A nanobody against a RelE/ParE family toxin

The binder covers a largely helical face of a type II toxin-antitoxin system RelE/ParE family toxin from the Terrabacteria group. On this face, acidic side chains border a hydrophobic patch of leucine, phenylalanine and methionine. All structures and outcomes here are computed rather than measured, and real binding may differ.

Target: MERYRVELLPAAYLDLDEIFDYIMAENPHAANEILESIMQSLERLENYPHSGAPLLDRSLKKFSFRMVIIDPYIAFYRFIGNQVIVYRILHGARNYSRLLKDMIE

Starting nanobody: EVQLVESGGGVVQPGGSLRLSCAASGFTFSRDAMSWVRQAPGKGPEWVSYIISRGSYTRYADSVKGRFTISRDNSKNTLYLQMNSLRPEDTALYYCAKPTLGPGLVESALSSQGTLVTVSS

Numbering is sequential along each chain and follows no antibody scheme. Initially, binder Tyr50, Ile52 and Tyr57 cover the hydrophobic patch, while binder Ala33, Ser53, Arg54 and Arg59 meet its acidic border. Each trial modifies the best design so far, called the parent.

Per the model, S53I/S56Y/R59F probably lowers affinity for the target. It removes the Ser53 hydroxyl that bonds to target Glu36 and the Arg59 charge that pairs with target Asp17 and Asp21. The variant has no reliable pose, and the substitutions' effects cannot be separated.

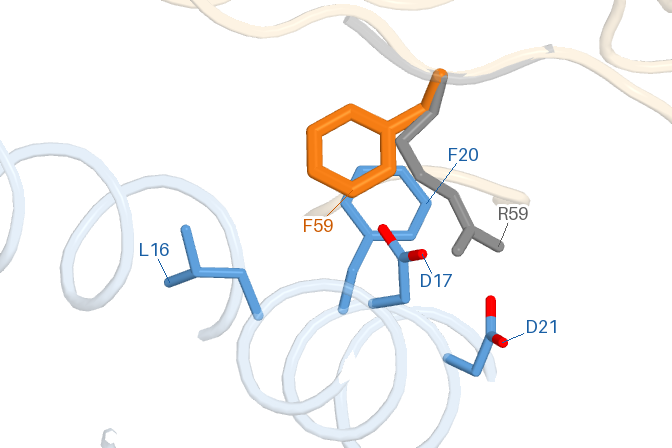
R59F overlaid on the parent's pose, with the old side chain gray, the new one orange, and target Leu16, Asp17, Phe20 and Asp21 blue. The close-ups each come from a single predicted structure, whose polar contacts are dashed; the discussion ignores those that don't recur across predictions.

The D32E/R59Y/T100Q variant, modelled with the target, is seemingly a weaker binder. Binder Asp32 and Thr100 only graze the target in the parent, so losing the Arg59 salt bridges is the likeliest cause, though the new contacts are uncertain.

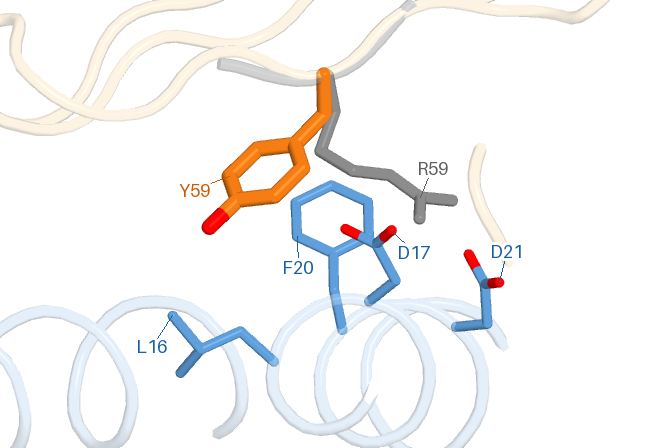
R59Y overlaid on the parent's pose, beside target Asp17, Phe20 and Asp21.

The D32F variant is predicted to be a worse binder than the parent. The model cannot place it with confidence, and the marginal contact between binder Asp32 and target Glu36 does not explain the result.

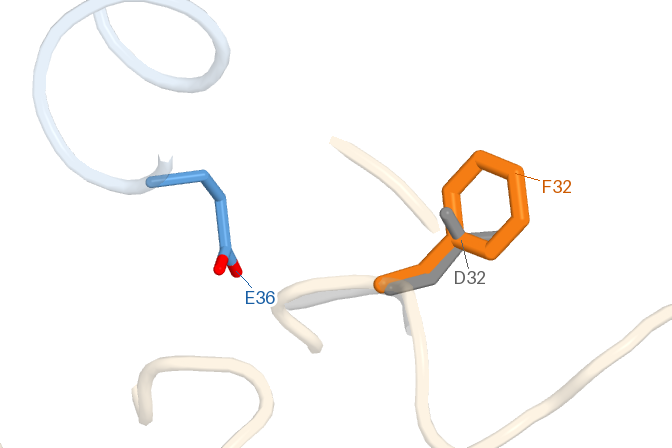
D32F overlaid on the parent's pose, beside target Glu36.

R31K/Y50K/S53N is expected to leave the nanobody binding less tightly. Binder Tyr50 lies against target Phe20 and Leu35, where a lysine charge could be costly to bury. The change to binder Ser53 may also disturb bonding to target Glu36, but no dependable pose settles this.

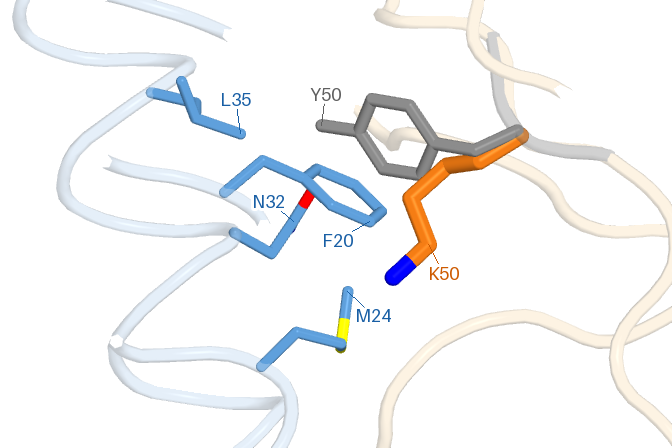
Y50K overlaid on the parent's pose, among target Phe20, Met24, Asn32 and Leu35.

I52L/R54M/R59N loosens the binder's predicted hold. It removes the arginines that pair with target Glu43, Asp17 and Asp21, and reshapes the side chain against target Leu35 and Met39. Any of these could contribute, and the pose is unresolved.

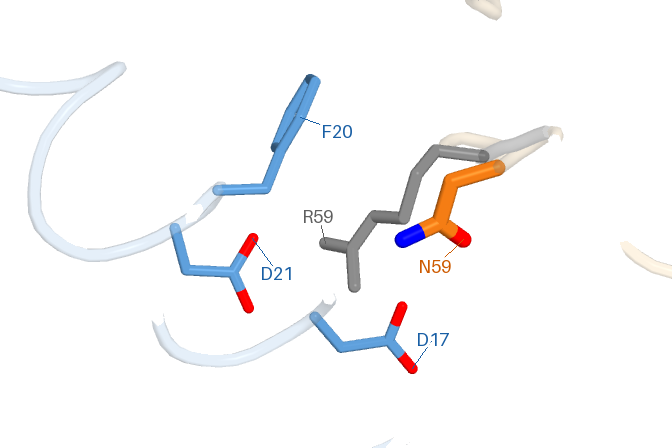
R59N overlaid on the parent's pose, beside target Asp17, Phe20 and Asp21.

With R59E in place, the modelled target is engaged worse than by the parent. No trustworthy pose emerges, but glutamate would face target Asp17 and Asp21, trading salt bridges for repulsion. This single substitution suggests that the site prefers a positive charge.

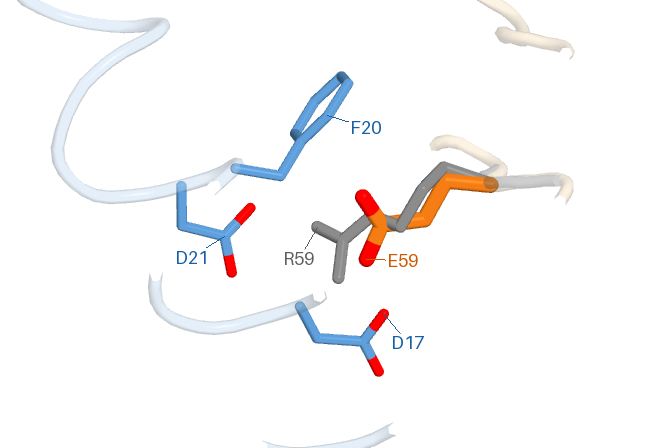
R59E overlaid on the parent's pose, beside target Asp17, Phe20 and Asp21.

According to the model, R54Y probably reduces affinity. Binder Arg54 rests against target Glu43 and forms a salt bridge with it. A neutral tyrosine cannot reproduce that pairing, which may be why the variant finds no convincing placement.

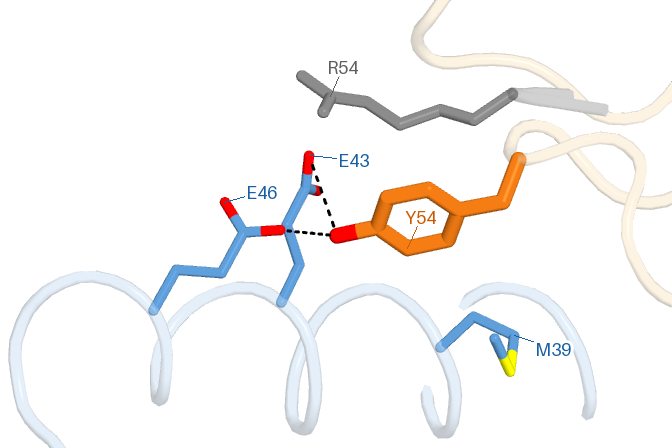
R54Y with target Met39, Glu43 and Glu46.

Modelled in complex, Y50M/R54I/T100Q appears to be a weaker binder. It gives up the Tyr50 hydrogen bond to target Asn32 and the Arg54 salt bridge to target Glu43. With the pose uncertain, this trial alone cannot assign the loss to any one substitution.

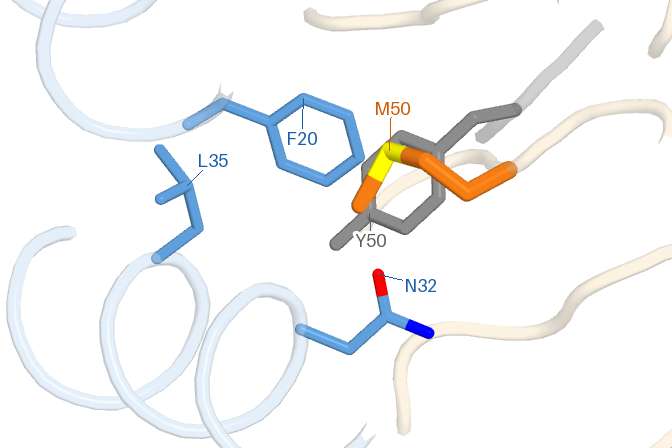
Y50M with target Phe20, Asn32 and Leu35.

The D32T/S53D/R54P variant is computed to bind worse than the parent. Its contacts are unresolved, but binder Asp53 would put a negative charge beside target Glu36, while proline removes the salt bridge to target Glu43 and may distort the loop.

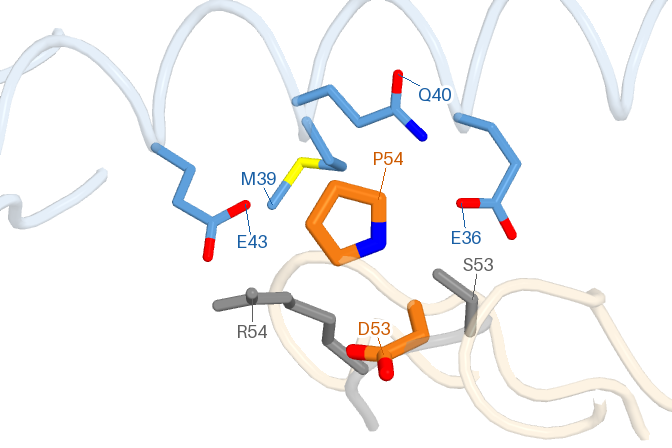
S53D and R54P overlaid on the parent's pose, near target Glu36, Met39, Gln40 and Glu43.

In the prediction, R54G/Y57E/R59N probably leaves the nanobody binding less tightly. Both interface arginines go, and an acid replaces the tyrosine that contacts target Leu16 and bonds to target Asp17. A charge mismatch is plausible, although no firm pose supports it.

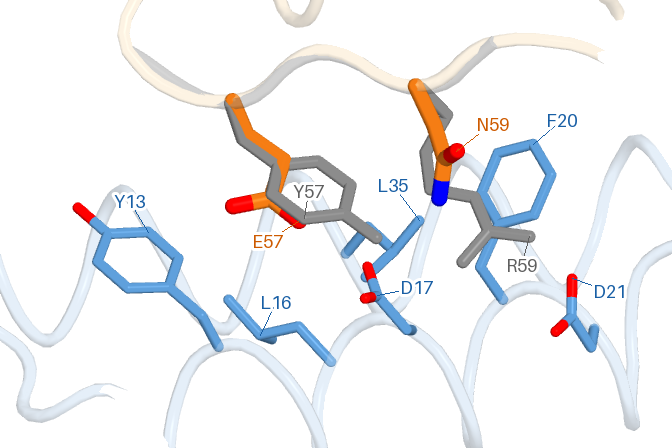
Y57E and R59N overlaid on the parent's pose, near target Leu16, Asp17, Phe20 and Asp21.

Y50M alone tightens the binder's predicted hold and is carried forward. Methionine keeps the contact with target Phe20 and lies against target Asn32, to which tyrosine was hydrogen-bonded. Binder positions 50 and 52 both lose contact with target Leu35, but their neighbours gain: binder Ala33 meets target Asn32, binder Ser35 hydrogen-bonds to it, and binder Trp47 reaches target Met24. The slimmer, flexible side chain seems to let the surrounding surface settle closer. The earlier loss with Y50M/R54I/T100Q therefore probably comes from the accompanying substitutions.

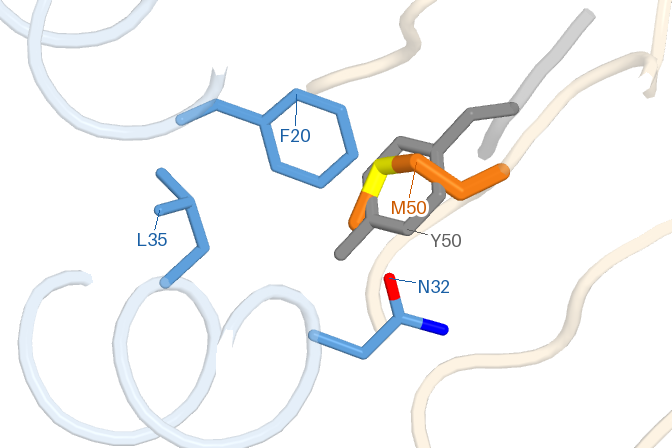
Y50M with target Phe20, Asn32 and Leu35.

With R54Y on this new parent, predicted engagement of the target is far worse. Binder Arg54 now pairs with both target Glu43 and Glu46, and tyrosine again yields no reliable pose. Those salt bridges apparently outweigh any repulsion from nearby target Arg3.

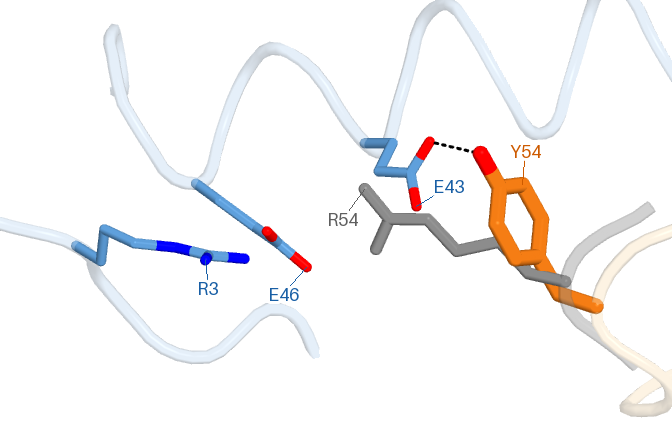
R54Y with target Arg3, Glu43 and Glu46.

Per the model, L101D probably boosts affinity, and it joins the parent. Neither leucine nor aspartate at binder position 101 makes a consistent contact with the target, so the contacts do not explain the gain.

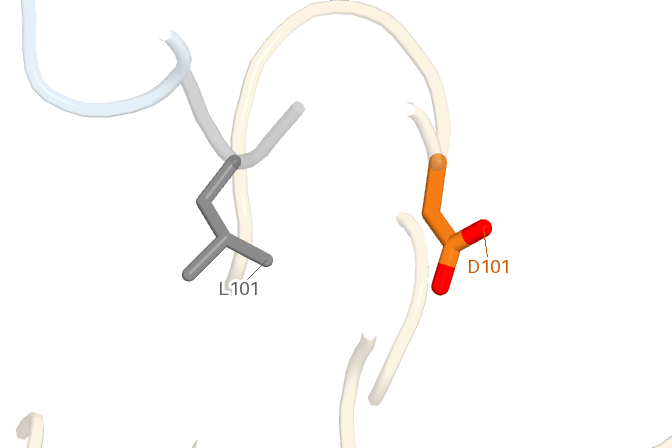
L101D, with the old binder overlaid on the new pose and no target residue close enough to draw.

The modelled A33G variant is seemingly a weaker binder. Binder Ala33 rests on target Asn32 and bonds through its backbone to target Glu36, whereas glycine only brushes that glutamate. Losing the methyl group may cost both packing and backbone rigidity. Binder Asp101 also comes near the like charge of target Glu33.

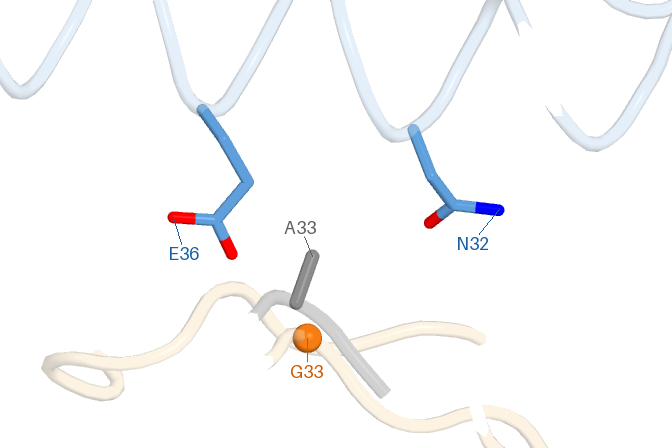
A33G with target Asn32 and Glu36.

The R31T/I52V/R59K variant is predicted to bind better than the parent and replaces it. Binder Val52 contacts target Leu35, Glu36 and Met39, where isoleucine in the parent reaches only the methionine. Binder Lys59 stays against target Asp17 and Phe20 but keeps a salt bridge only to target Asp21. Binder position 31 remains peripheral. A better fit of valine is a reasonable explanation, but no trial isolates it.

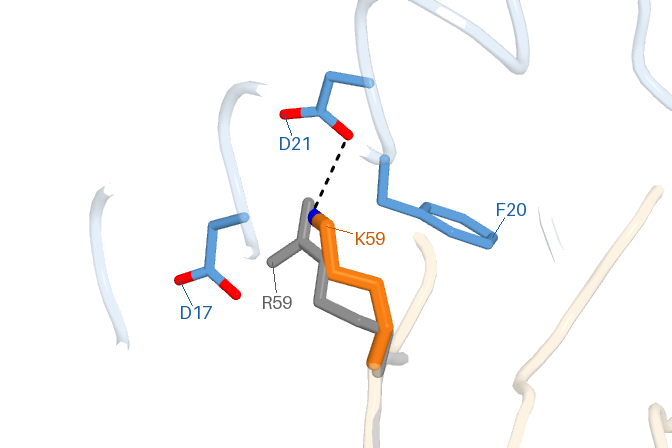
R59K with target Asp17, Phe20 and Asp21.

S53H/G102T/G104Y is expected to leave the nanobody binding far less tightly. Binder His53 retains the bonds to target Glu36 and adds a bond to target Glu43 and packing against target Glu36 and Gln40. Binder Thr102 only skims the target, and binder Tyr104 makes no lasting contact. These contacts do not explain the loss, though replacing two glycines might strain their loop.

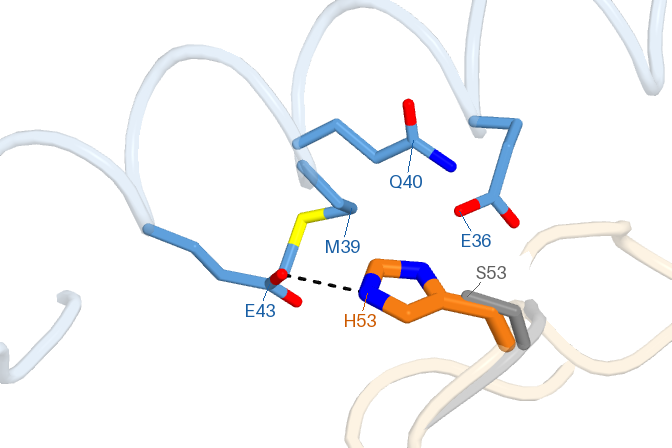
S53H with target Glu36, Met39, Gln40 and Glu43.

M50H leaves the predicted hold far looser. Histidine still touches target Phe20, but target Asn32 loses its contacts with binder positions 33, 35 and 50, and binder Trp47 leaves target Met24. Like tyrosine, this rigid ring seems to prevent the close fit that methionine allows.

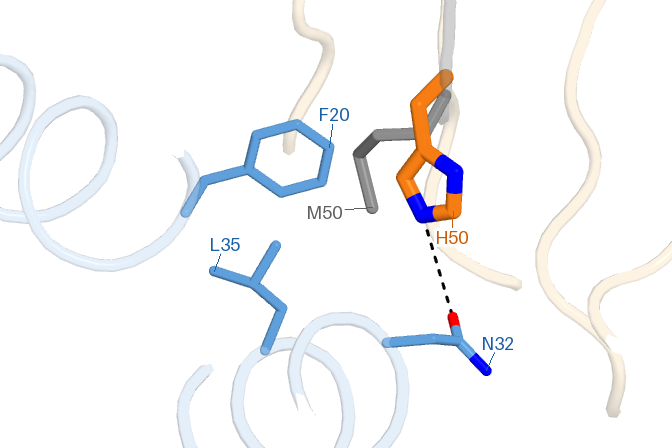
M50H with target Phe20, Asn32 and Leu35.

With M50H/V52I/K59R in place, the modelled target is engaged far worse than by the parent. Binder His50 now bonds to target Asn32, and binder Arg59 regains the salt bridge to target Asp17. However, binder Ser35, Trp47 and Ile52 miss target Asn32, Met24 and Leu35, respectively. Given its effect alone, M50H is the likely main cause.

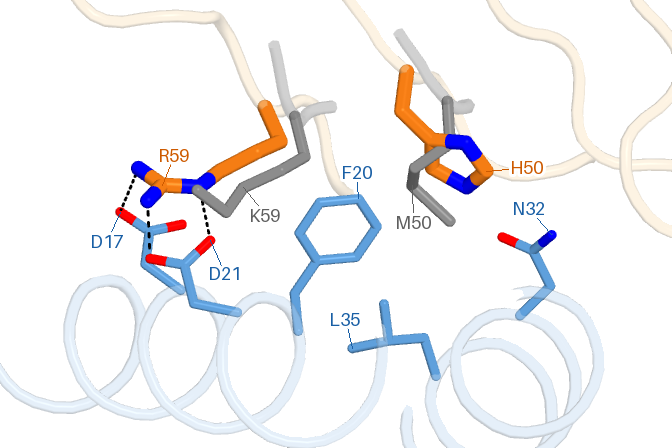
K59R and M50H with target Asp17, Phe20, Asp21, Asn32 and Leu35.

According to the model, A33G probably lowers affinity on the current parent too. Alanine's packing against target Asn32 dwindles to a glancing contact, again suggesting that the methyl group fills useful space.

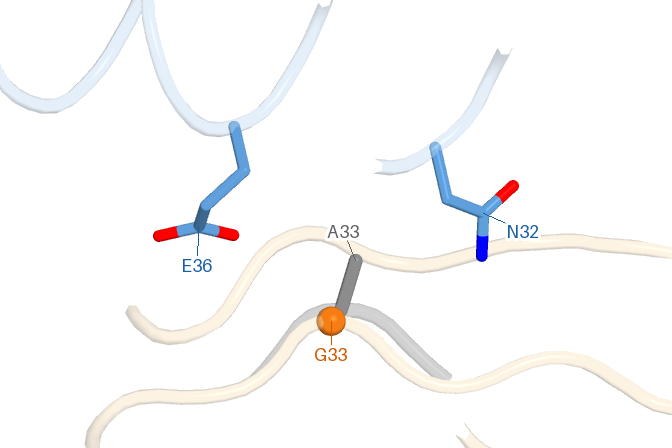
A33G with target Asn32 and Glu36.

The best design overall carries R31T/Y50M/I52V/R59K/L101D. It is predicted to bind far better than the start, and its interface is modelled with confidence.

Final nanobody: EVQLVESGGGVVQPGGSLRLSCAASGFTFSTDAMSWVRQAPGKGPEWVSMIVSRGSYTKYADSVKGRFTISRDNSKNTLYLQMNSLRPEDTALYYCAKPTDGPGLVESALSSQGTLVTVSS

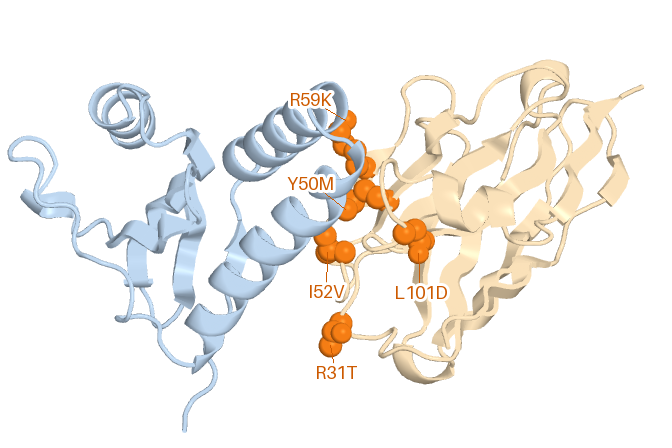
The final complex, with the target pale blue, the binder pale orange and side chains that differ from the start as orange spheres.

The predictions favor a compact hydrophobic centre on the binder. Flexible Met50 lies on target Phe20 and Asn32, Trp47 on target Phe20 and Met24, and Val52 on target Leu35, Glu36 and Met39. Binder Tyr57 covers target Tyr13, Leu16, Leu35 and Met39 while bonding to target Asp17. Small binder residues complete the fit, with Ala33 and Ser35 at target Asn32, Ser53 at target Glu36 and Pro99 at target Glu33. Of these positions, only 33 and 50 are tested singly.

Around that centre, the predictions favor positive charge: arginine at binder position 54 for target Glu43 and Glu46, and lysine or arginine at 59 for target Asp21. They also prefer aspartate to leucine at binder position 101, for unclear reasons. They count against removing or reversing those positive charges, and against a ring at binder position 50, glycine at 33 or phenylalanine at 32.